The target was an organic solvent tolerance-like N-terminal domain-containing protein from Rhodobacterales.

Target sequence: MRHYILQSILTIAALAMGPSYAQNTGIALSPIEIDGSESVEVTADNLTVEQNTNSATFEGDAKVVQGELILSAKKITVQYNAEQSAIESVTATTNVMFSNGTEIAEAQSGIYKVSDGTLELSEDVVLIQGINTISGDILHLNLKTSRGKMTGNVKTVFLPKTDQ

Starting nanobody (VHH), numbered sequentially along the chain: EVQLLESGGGEVQPGGSLRLSCAASGFTLSSFFVSWYRQAPGKQREWVSTIGKEGNTFYAESVKGRFTISRDNAKNTLYLQMSSLRAEDTAVYYCAAVAPKPGTNDIYKYWGQGTLVTVKP

Co-folded model of the target and the binder:
Amino acid sequence: MRHYILQSILTIAALAMGPSYAQNTGIALSPIEIDGSESVEVTADNLTVEQNTNSATFEGDAKVVQGELILSAKKITVQYNAEQSAIESVTATTNVMFSNGTEIAEAQSGIYKVSDGTLELSEDVVLIQGINTISGDILHLNLKTSRGKMTGNVKTVFLPKTDQ
Amino acid sequence: EVQLLESGGGEVQPGGSLRLSCAASGFTLSSFFVSWYRQAPGKQREWVSTIGKEGNTFYAESVKGRFTISRDNAKNTLYLQMSSLRAEDTAVYYCAAVAPKPGTNDIYKYWGQGTLVTVKP
Repeated sequence: MRHYILQSILTIAALAMGPSYAQNTGIALSPIEIDGSESVEVTADNLTVEQNTNSATFEGDAKVVQGELILSAKKITVQYNAEQSAIESVTATTNVMFSNGTEIAEAQSGIYKVSDGTLELSEDVVLIQGINTISGDILHLNLKTSRGKMTGNVKTVFLPKTDQ
Repeated sequence: EVQLLESGGGEVQPGGSLRLSCAASGFTLSSFFVSWYRQAPGKQREWVSTIGKEGNTFYAESVKGRFTISRDNAKNTLYLQMSSLRAEDTAVYYCAAVAPKPGTNDIYKYWGQGTLVTVKP
């Protein structure tokens, strides 16, 4: 059954993305390109499959890597639809990090919704973009368009060239 | 007093190795999002590598596979092990530490003064 389910979990997280440019009204991310020939690697201390809830949980320094895309957390849970034919969502919990190779985001919770191609990071959210650091309540990422938006009590710290 | 102090820079031949250190005082590094940046002459400062609070590591594509970031919590010190150095790695290297201020959306952000790495052409 089996190893294909695990591959499907990894593939969906990595293959939702295409090249895109953000509009002026939001946070512009570097274009996210997915090469389907790149392997998807998952590491965790433990994997638990729960048929009653149609889910698979990676616990203990869980990390998903494909090319430049990295998602890590203490716990990552994949939720399947009722038919177990497709992944509906991926939930990351505790010390969540996301990176596209250029930008790095940290939070305590994250939810990827496969049909929408959206990743929402929440609780103690920090985005590092070059020398700029942005914090807020929720970081909304559209992985199909490579566009982000920080909402809720947004704070930005810049490093001016002459700040010495 | 809060301070980040980089050391370990110097001159090296192409293909050589260096280990940079960043000693922190006045705060606990493991409570911060800690990064290396670099600035080549005449260029903007660019991100190199980051280690998160739980030890997850991230690298710019230009250094992936050649550089390794690490942290020694007992010594309150961040490291960057650099290998297979190239001329384009010549820069002043800075460490930085970032954390949210408790109870606000303000951000602590501390920078060191930098250490120079020169890779001879």

All structures and binding effects here were computed, and experiments would be needed to confirm them.

## Round 1: V34M+N56T

The modelled interaction got stronger with V34M+N56T, and this variant replaced the starting design as the template. Binder position 34, in CDR1, made no consistent contact as either valine or methionine. In CDR2, N56 had rested against target M97, whereas T56 lay against target K63 and S72 and hydrogen-bonded to S72. That bond made the threonine the likelier contributor, although neither substitution was tested alone.

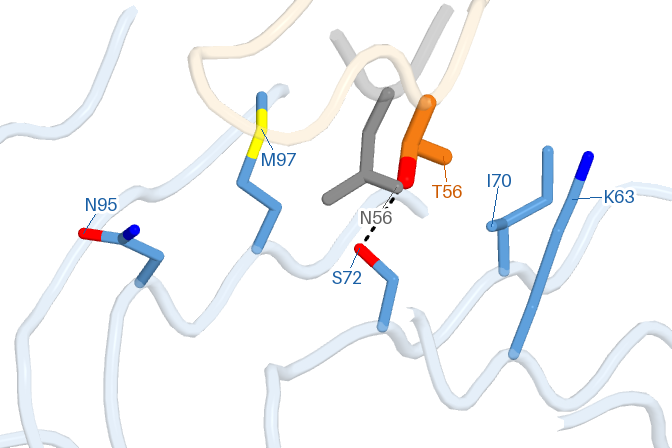
N56T beside target K63, I70, S72, N95 and M97, with the old side chain gray, the new one orange and target residues blue. Throughout, dashed lines are the polar contacts of just the one model drawn; the text goes by what most predictions agree on, which may be fewer bonds.

## Round 2: P100Y

P100Y, in CDR3, left predicted affinity about the same, so the template kept its proline. P100 touched target D124 and V126. Tyrosine also reached target V125 and S135 and hydrogen-bonded to the backbone of G136. However, binder N105 lost its bond to the backbone of target N153, and binder I107 came away from target S135. Gains at one position were apparently offset further along the loop.

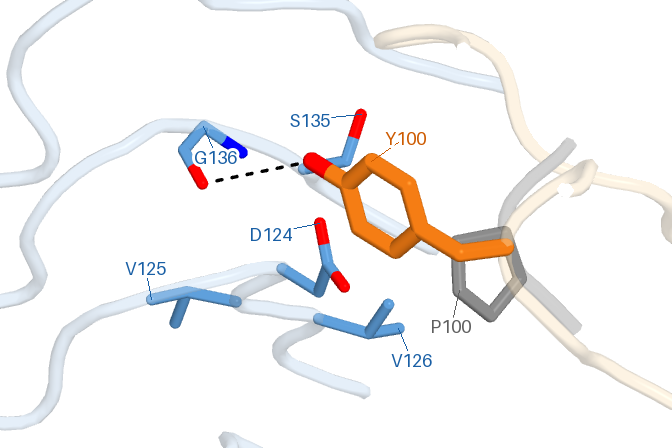
P100Y with target D124, V125, V126, S135 and G136.

## Round 3: E54M+T56V

The CDR2 pair E54M+T56V was disfavored by the calculation and was dropped. Methionine removed a negative charge near target D61 and lay against target K74 and N95, but gave up the hydrogen bond that E54 had made to N95. Valine, shaped like threonine but lacking its hydroxyl, only grazed target S72. Lost hydrogen bonding was a plausible cause, though the cost could not be divided between the substitutions.

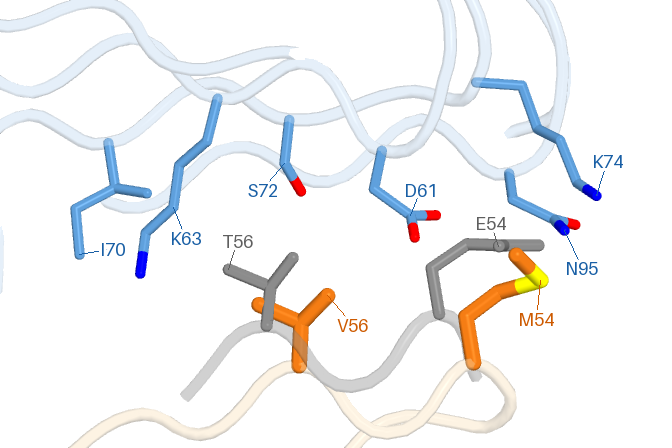
E54M+T56V among target D61, K63, I70, S72, K74 and N95.

## Round 4: F33R+I107Q

Predicted affinity fell sharply with F33R+I107Q, and the template was retained. Binder F33, in CDR1, had covered target M97, I104 and I128, while I107, in CDR3, had sat against target T133, S135 and V157. The variant could not be placed reliably on the target, so its new contacts were unknown. Putting charged or polar groups on these largely nonpolar strand surfaces was probably costly, but either substitution might have dominated.

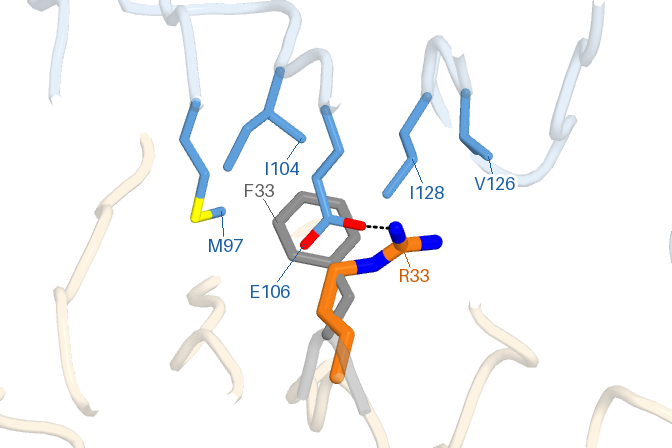
F33R shown with target M97, I104, E106, V126 and I128.

## Round 5: E54K+P100W

E54K+P100W was predicted to impair binding severely and was not carried forward. In the template, E54 hydrogen-bonded to target N95 near the acidic D61, and P100 met target D124 and V126. No dependable binding geometry emerged for the variant. The charge reversal in CDR2, the bulky indole in CDR3 or their combination could have been responsible, although tyrosine had shown that position 100 could accept a fairly large ring.

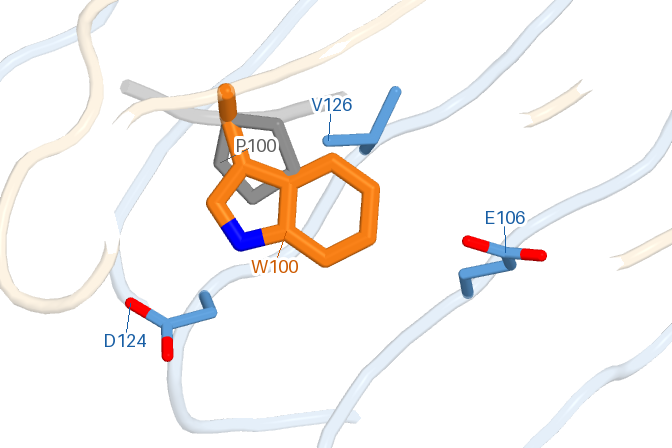
P100W shown with target E106, D124 and V126.

## Round 6: F33I

With F33I, predicted affinity rose substantially, and the variant became the template. The phenylalanine had contacted target M97, I104 and I128. Isoleucine kept I128 and exchanged the others for target E106, while binder framework residue Y37 gained contact with target G130. A smaller, branched hydrophobe may have let the nanobody settle more closely against the strands. Because it was made alone, this substitution accounted for the whole change.

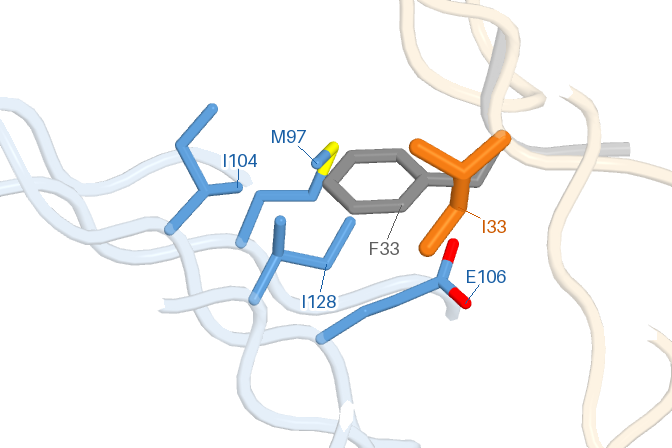
F33I next to target M97, I104, E106 and I128.

## Round 7: V98Q+N105Q

V98Q+N105Q, both in CDR3, made the modelled interaction much weaker and was discarded. V98 had only skimmed target V126 and T133, whereas Q98 leaned on I128 and hydrogen-bonded to T133.

Binder N105, however, had lain against target G136, bonded through its own backbone to target S135, and hydrogen-bonded to target D137 and the backbones of G152 and N153. Q105 merely brushed target K155. Binder P100 also lost target V126, and binder I107 lost target T133 and I134. Glutamine's extra methylene probably did not fit the polar site at 105 and displaced the loop, though Q98 may have shared in that effect.

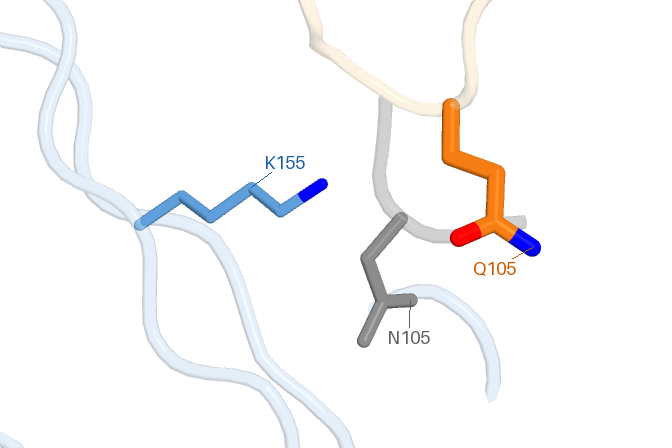
N105Q near target K155, with the old binder superimposed on the new pose.

## Round 8: T50L

The calculation was essentially indifferent to T50L in CDR2, and threonine stayed. Both side chains rested on target I104. Leucine offered more hydrophobic surface but found no additional partner, which suggested that this position tolerated extra bulk without profiting from it.

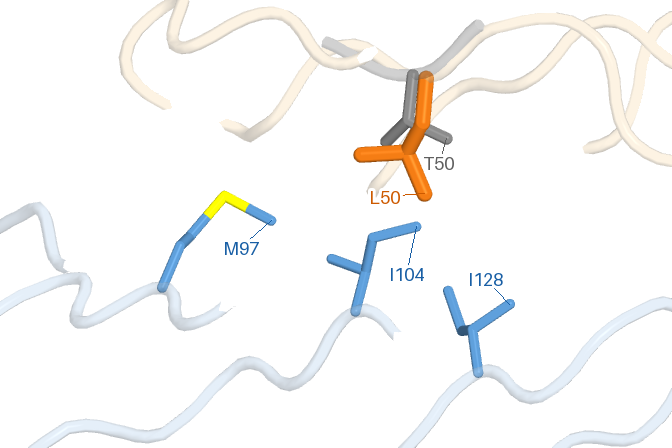
T50L with target M97, I104 and I128.

## Round 9: K109E

Predicted affinity was lower for K109E, in CDR3, so the template did not change. The lysine had hydrogen-bonded to target T133 and the backbone of I131 while lying along V157. Glutamate made only glancing contact with these residues, and binder I107 lost touch with target I134. A carboxylate cannot donate a hydrogen bond to a backbone carbonyl, which probably explained part of the loss.

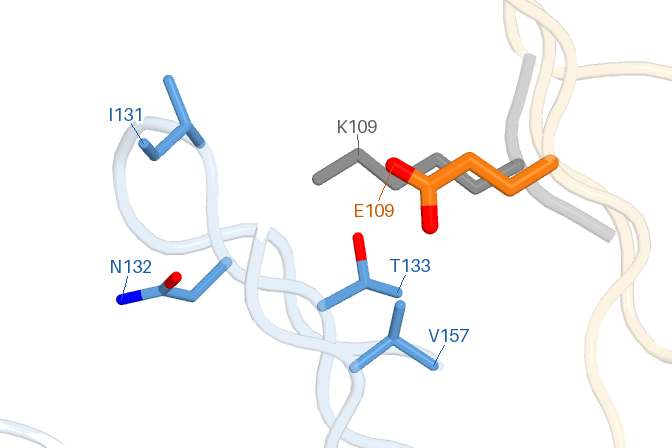
K109E beside target I131, N132, T133 and V157.

## Round 10: K53R

K53R, in CDR2, had no appreciable effect on predicted binding and was not adopted. Lysine and arginine each formed a salt bridge with target E106, so either positive group seemed adequate. Binder E54 no longer sat close to the like-charged target D61, but that brought no evident net benefit.

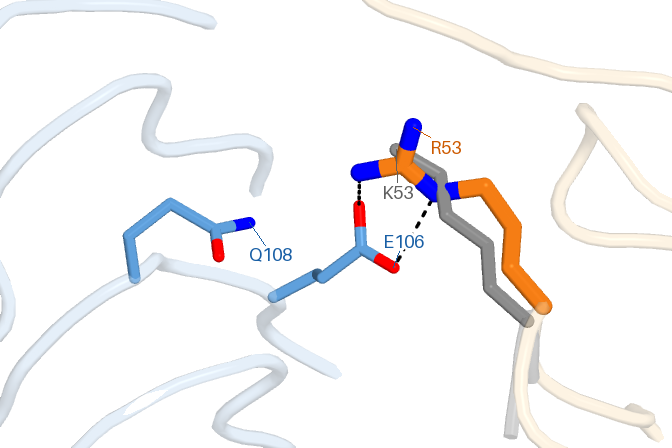
K53R with target E106 and Q108.

## Round 11: K109N

K109N weakened the modelled interaction, and lysine was kept. Asparagine lost the hydrogen bonds to target I131 and T133 and scarcely reached V157, while binder I107 again parted from target I134. The earlier result with glutamate therefore seemed to reflect more than its negative charge. This neutral side chain could donate hydrogen bonds but was apparently too short to make them here.

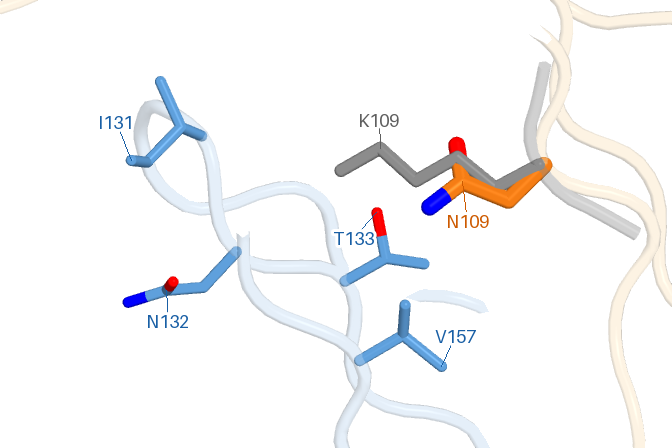
K109N beside target I131, N132, T133 and V157.

## Round 12: I33E+E54R

The calculation strongly disfavored I33E+E54R, which was set aside. In the template, I33 lay against target E106 and I128. Binder E54, although near target D61, formed a salt bridge with target K74 and a hydrogen bond with N95. The variant had no trustworthy pose, so only these old contacts offered clues. Glutamate at 33 might have been repelled by target E106, and arginine at 54 by target K74, but the effects were not separated.

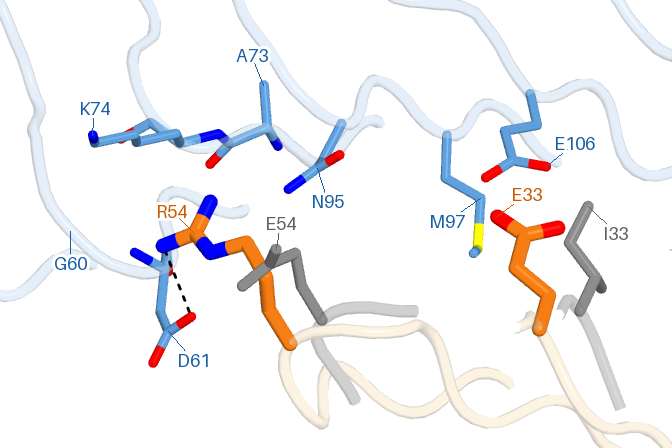
I33E+E54R shown with target G60, D61, A73, K74, N95, M97 and E106.

## Round 13: K109H

With K109H, predicted affinity fell and the template stood. Histidine only brushed target T133 and V157, without lysine's hydrogen bonds to T133 and the I131 backbone. Its shorter, stiffer and usually neutral side chain seemed unable to put a donor where lysine's flexible tip had been.

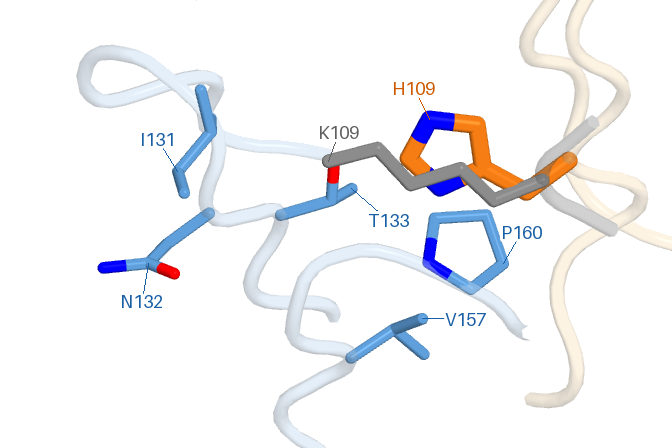
K109H among target I131, N132, T133, V157 and P160.

## Round 14: K109L

K109L was predicted to impair binding and was left out. Leucine preserved the packing against target V157 but could not hydrogen-bond to target I131 or T133, and binder framework residue R45 lost contact with I131. Nonpolar contact alone thus appeared insufficient. Every replacement tried at 109 had removed lysine's hydrogen bonds, pointing to its terminal amino group as the important feature.

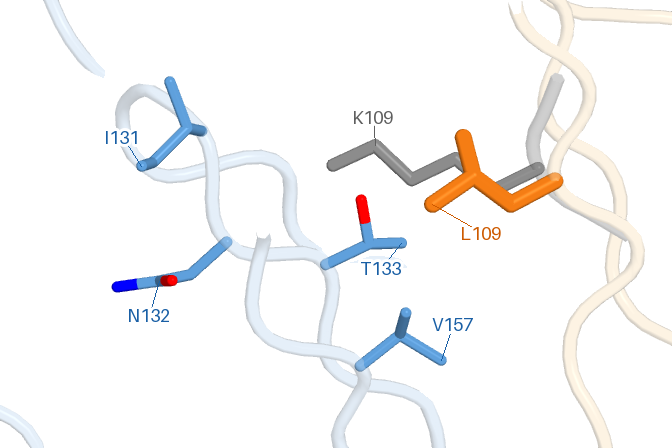
K109L beside target I131, N132, T133 and V157.

## Round 15: I33H

Predicted affinity was much lower with I33H, and isoleucine remained in the template. Histidine touched target M97 and E106 and hydrogen-bonded to E106, but lost target I128, which both isoleucine and phenylalanine had contacted. Elsewhere, binder W47 gained contact with target T102, binder T56 lost its bond to target S72, and binder I107 left target I134. The new polar bond apparently could not repay the loss of hydrophobic packing and the shifts across the interface.

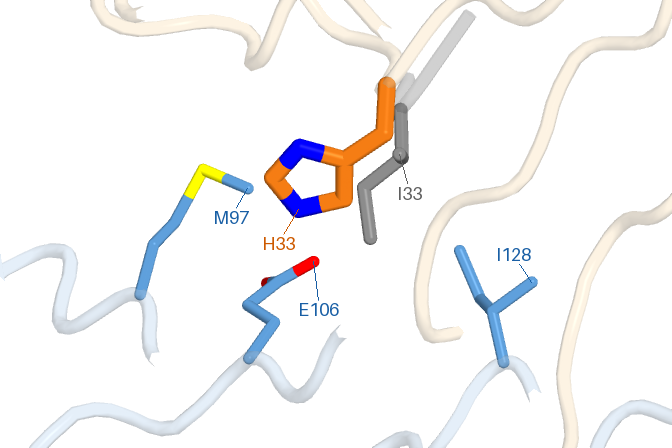
I33H next to target M97, E106 and I128.

## Round 16: P100V

P100V was favored by the calculation and entered the template. Proline had touched target D124 and V126, whereas valine sat against V126 and S135. Further along CDR3, new backbone hydrogen bonds joined binder G103 to target D124 and binder T104 to target N153 and K155. Binder E54 was also no longer close to target D61. Tyrosine had brought no net gain here, so removing proline was not enough by itself. A compact side chain probably allowed the loop to lie more closely along the target.

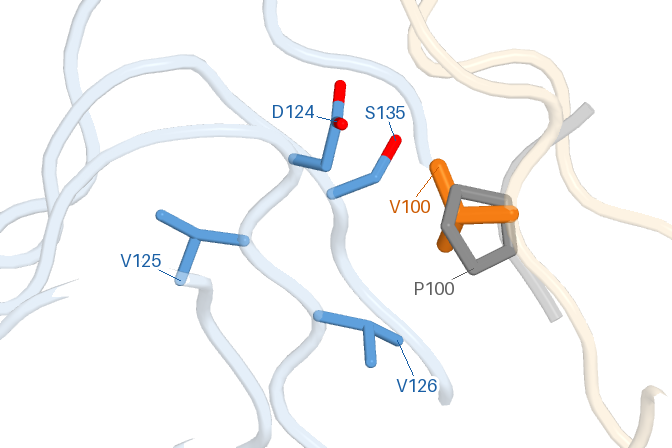
P100V with target D124, V125, V126 and S135.

## The resulting design and the target's preferences

The best design overall carried F33I+V34M+N56T+P100V, and its predicted affinity was much higher than that of the starting nanobody. Its interface was modelled with confidence.

Final sequence: EVQLLESGGGEVQPGGSLRLSCAASGFTLSSFIMSWYRQAPGKQREWVSTIGKEGTTFYAESVKGRFTISRDNAKNTLYLQMSSLRAEDTAVYYCAAVAVKPGTNDIYKYWGQGTLVTVKP

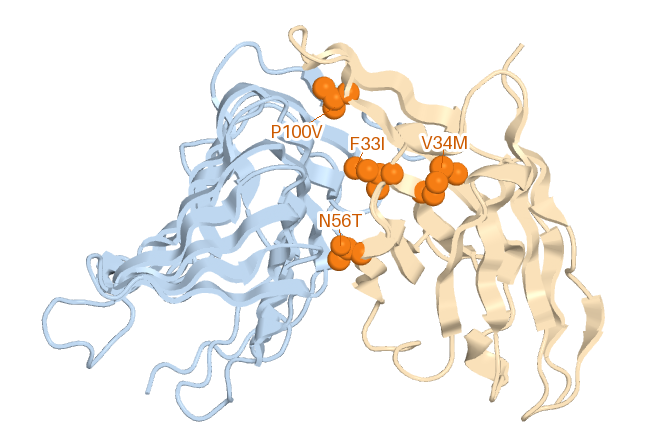
The whole final complex, with the target pale blue, the binder pale orange and the side chains that differ from the start as orange spheres.

The predictions favored compact, branched hydrophobes against the target's strands: isoleucine at binder position 33, against target I128 and E106, and valine at 100, against target V126 and S135. Binder I107 lay across target T133 to S135 and K155 to V157. Binder W47, T50 and F58 gathered around target I104, while binder Y37, R45 and W111 met target I131. Of these last two groups, only position 50 was varied, and it accepted threonine or leucine.

Around that packing, the calculation preferred polar side chains of suitable reach. The clearest case was lysine at binder position 109, bonding to target T133 and the I131 backbone. Either lysine or arginine served at 53 opposite target E106, and the unvaried binder D106 paired with target K155. Paired substitutions gave less certain support for binder N105 near target D137, G152 and N153, binder T56 at target S72, and binder E54 beside target N95.

The predictions argued against histidine at binder position 33 and against replacing K109. More tentatively, they disfavored a charge at 33, a positive charge at 54, tryptophan at 100 and glutamine at 105 or 107. New local contacts did not help when others were lost along CDR3, and the favored design kept that loop's packing and hydrogen bonds in place together.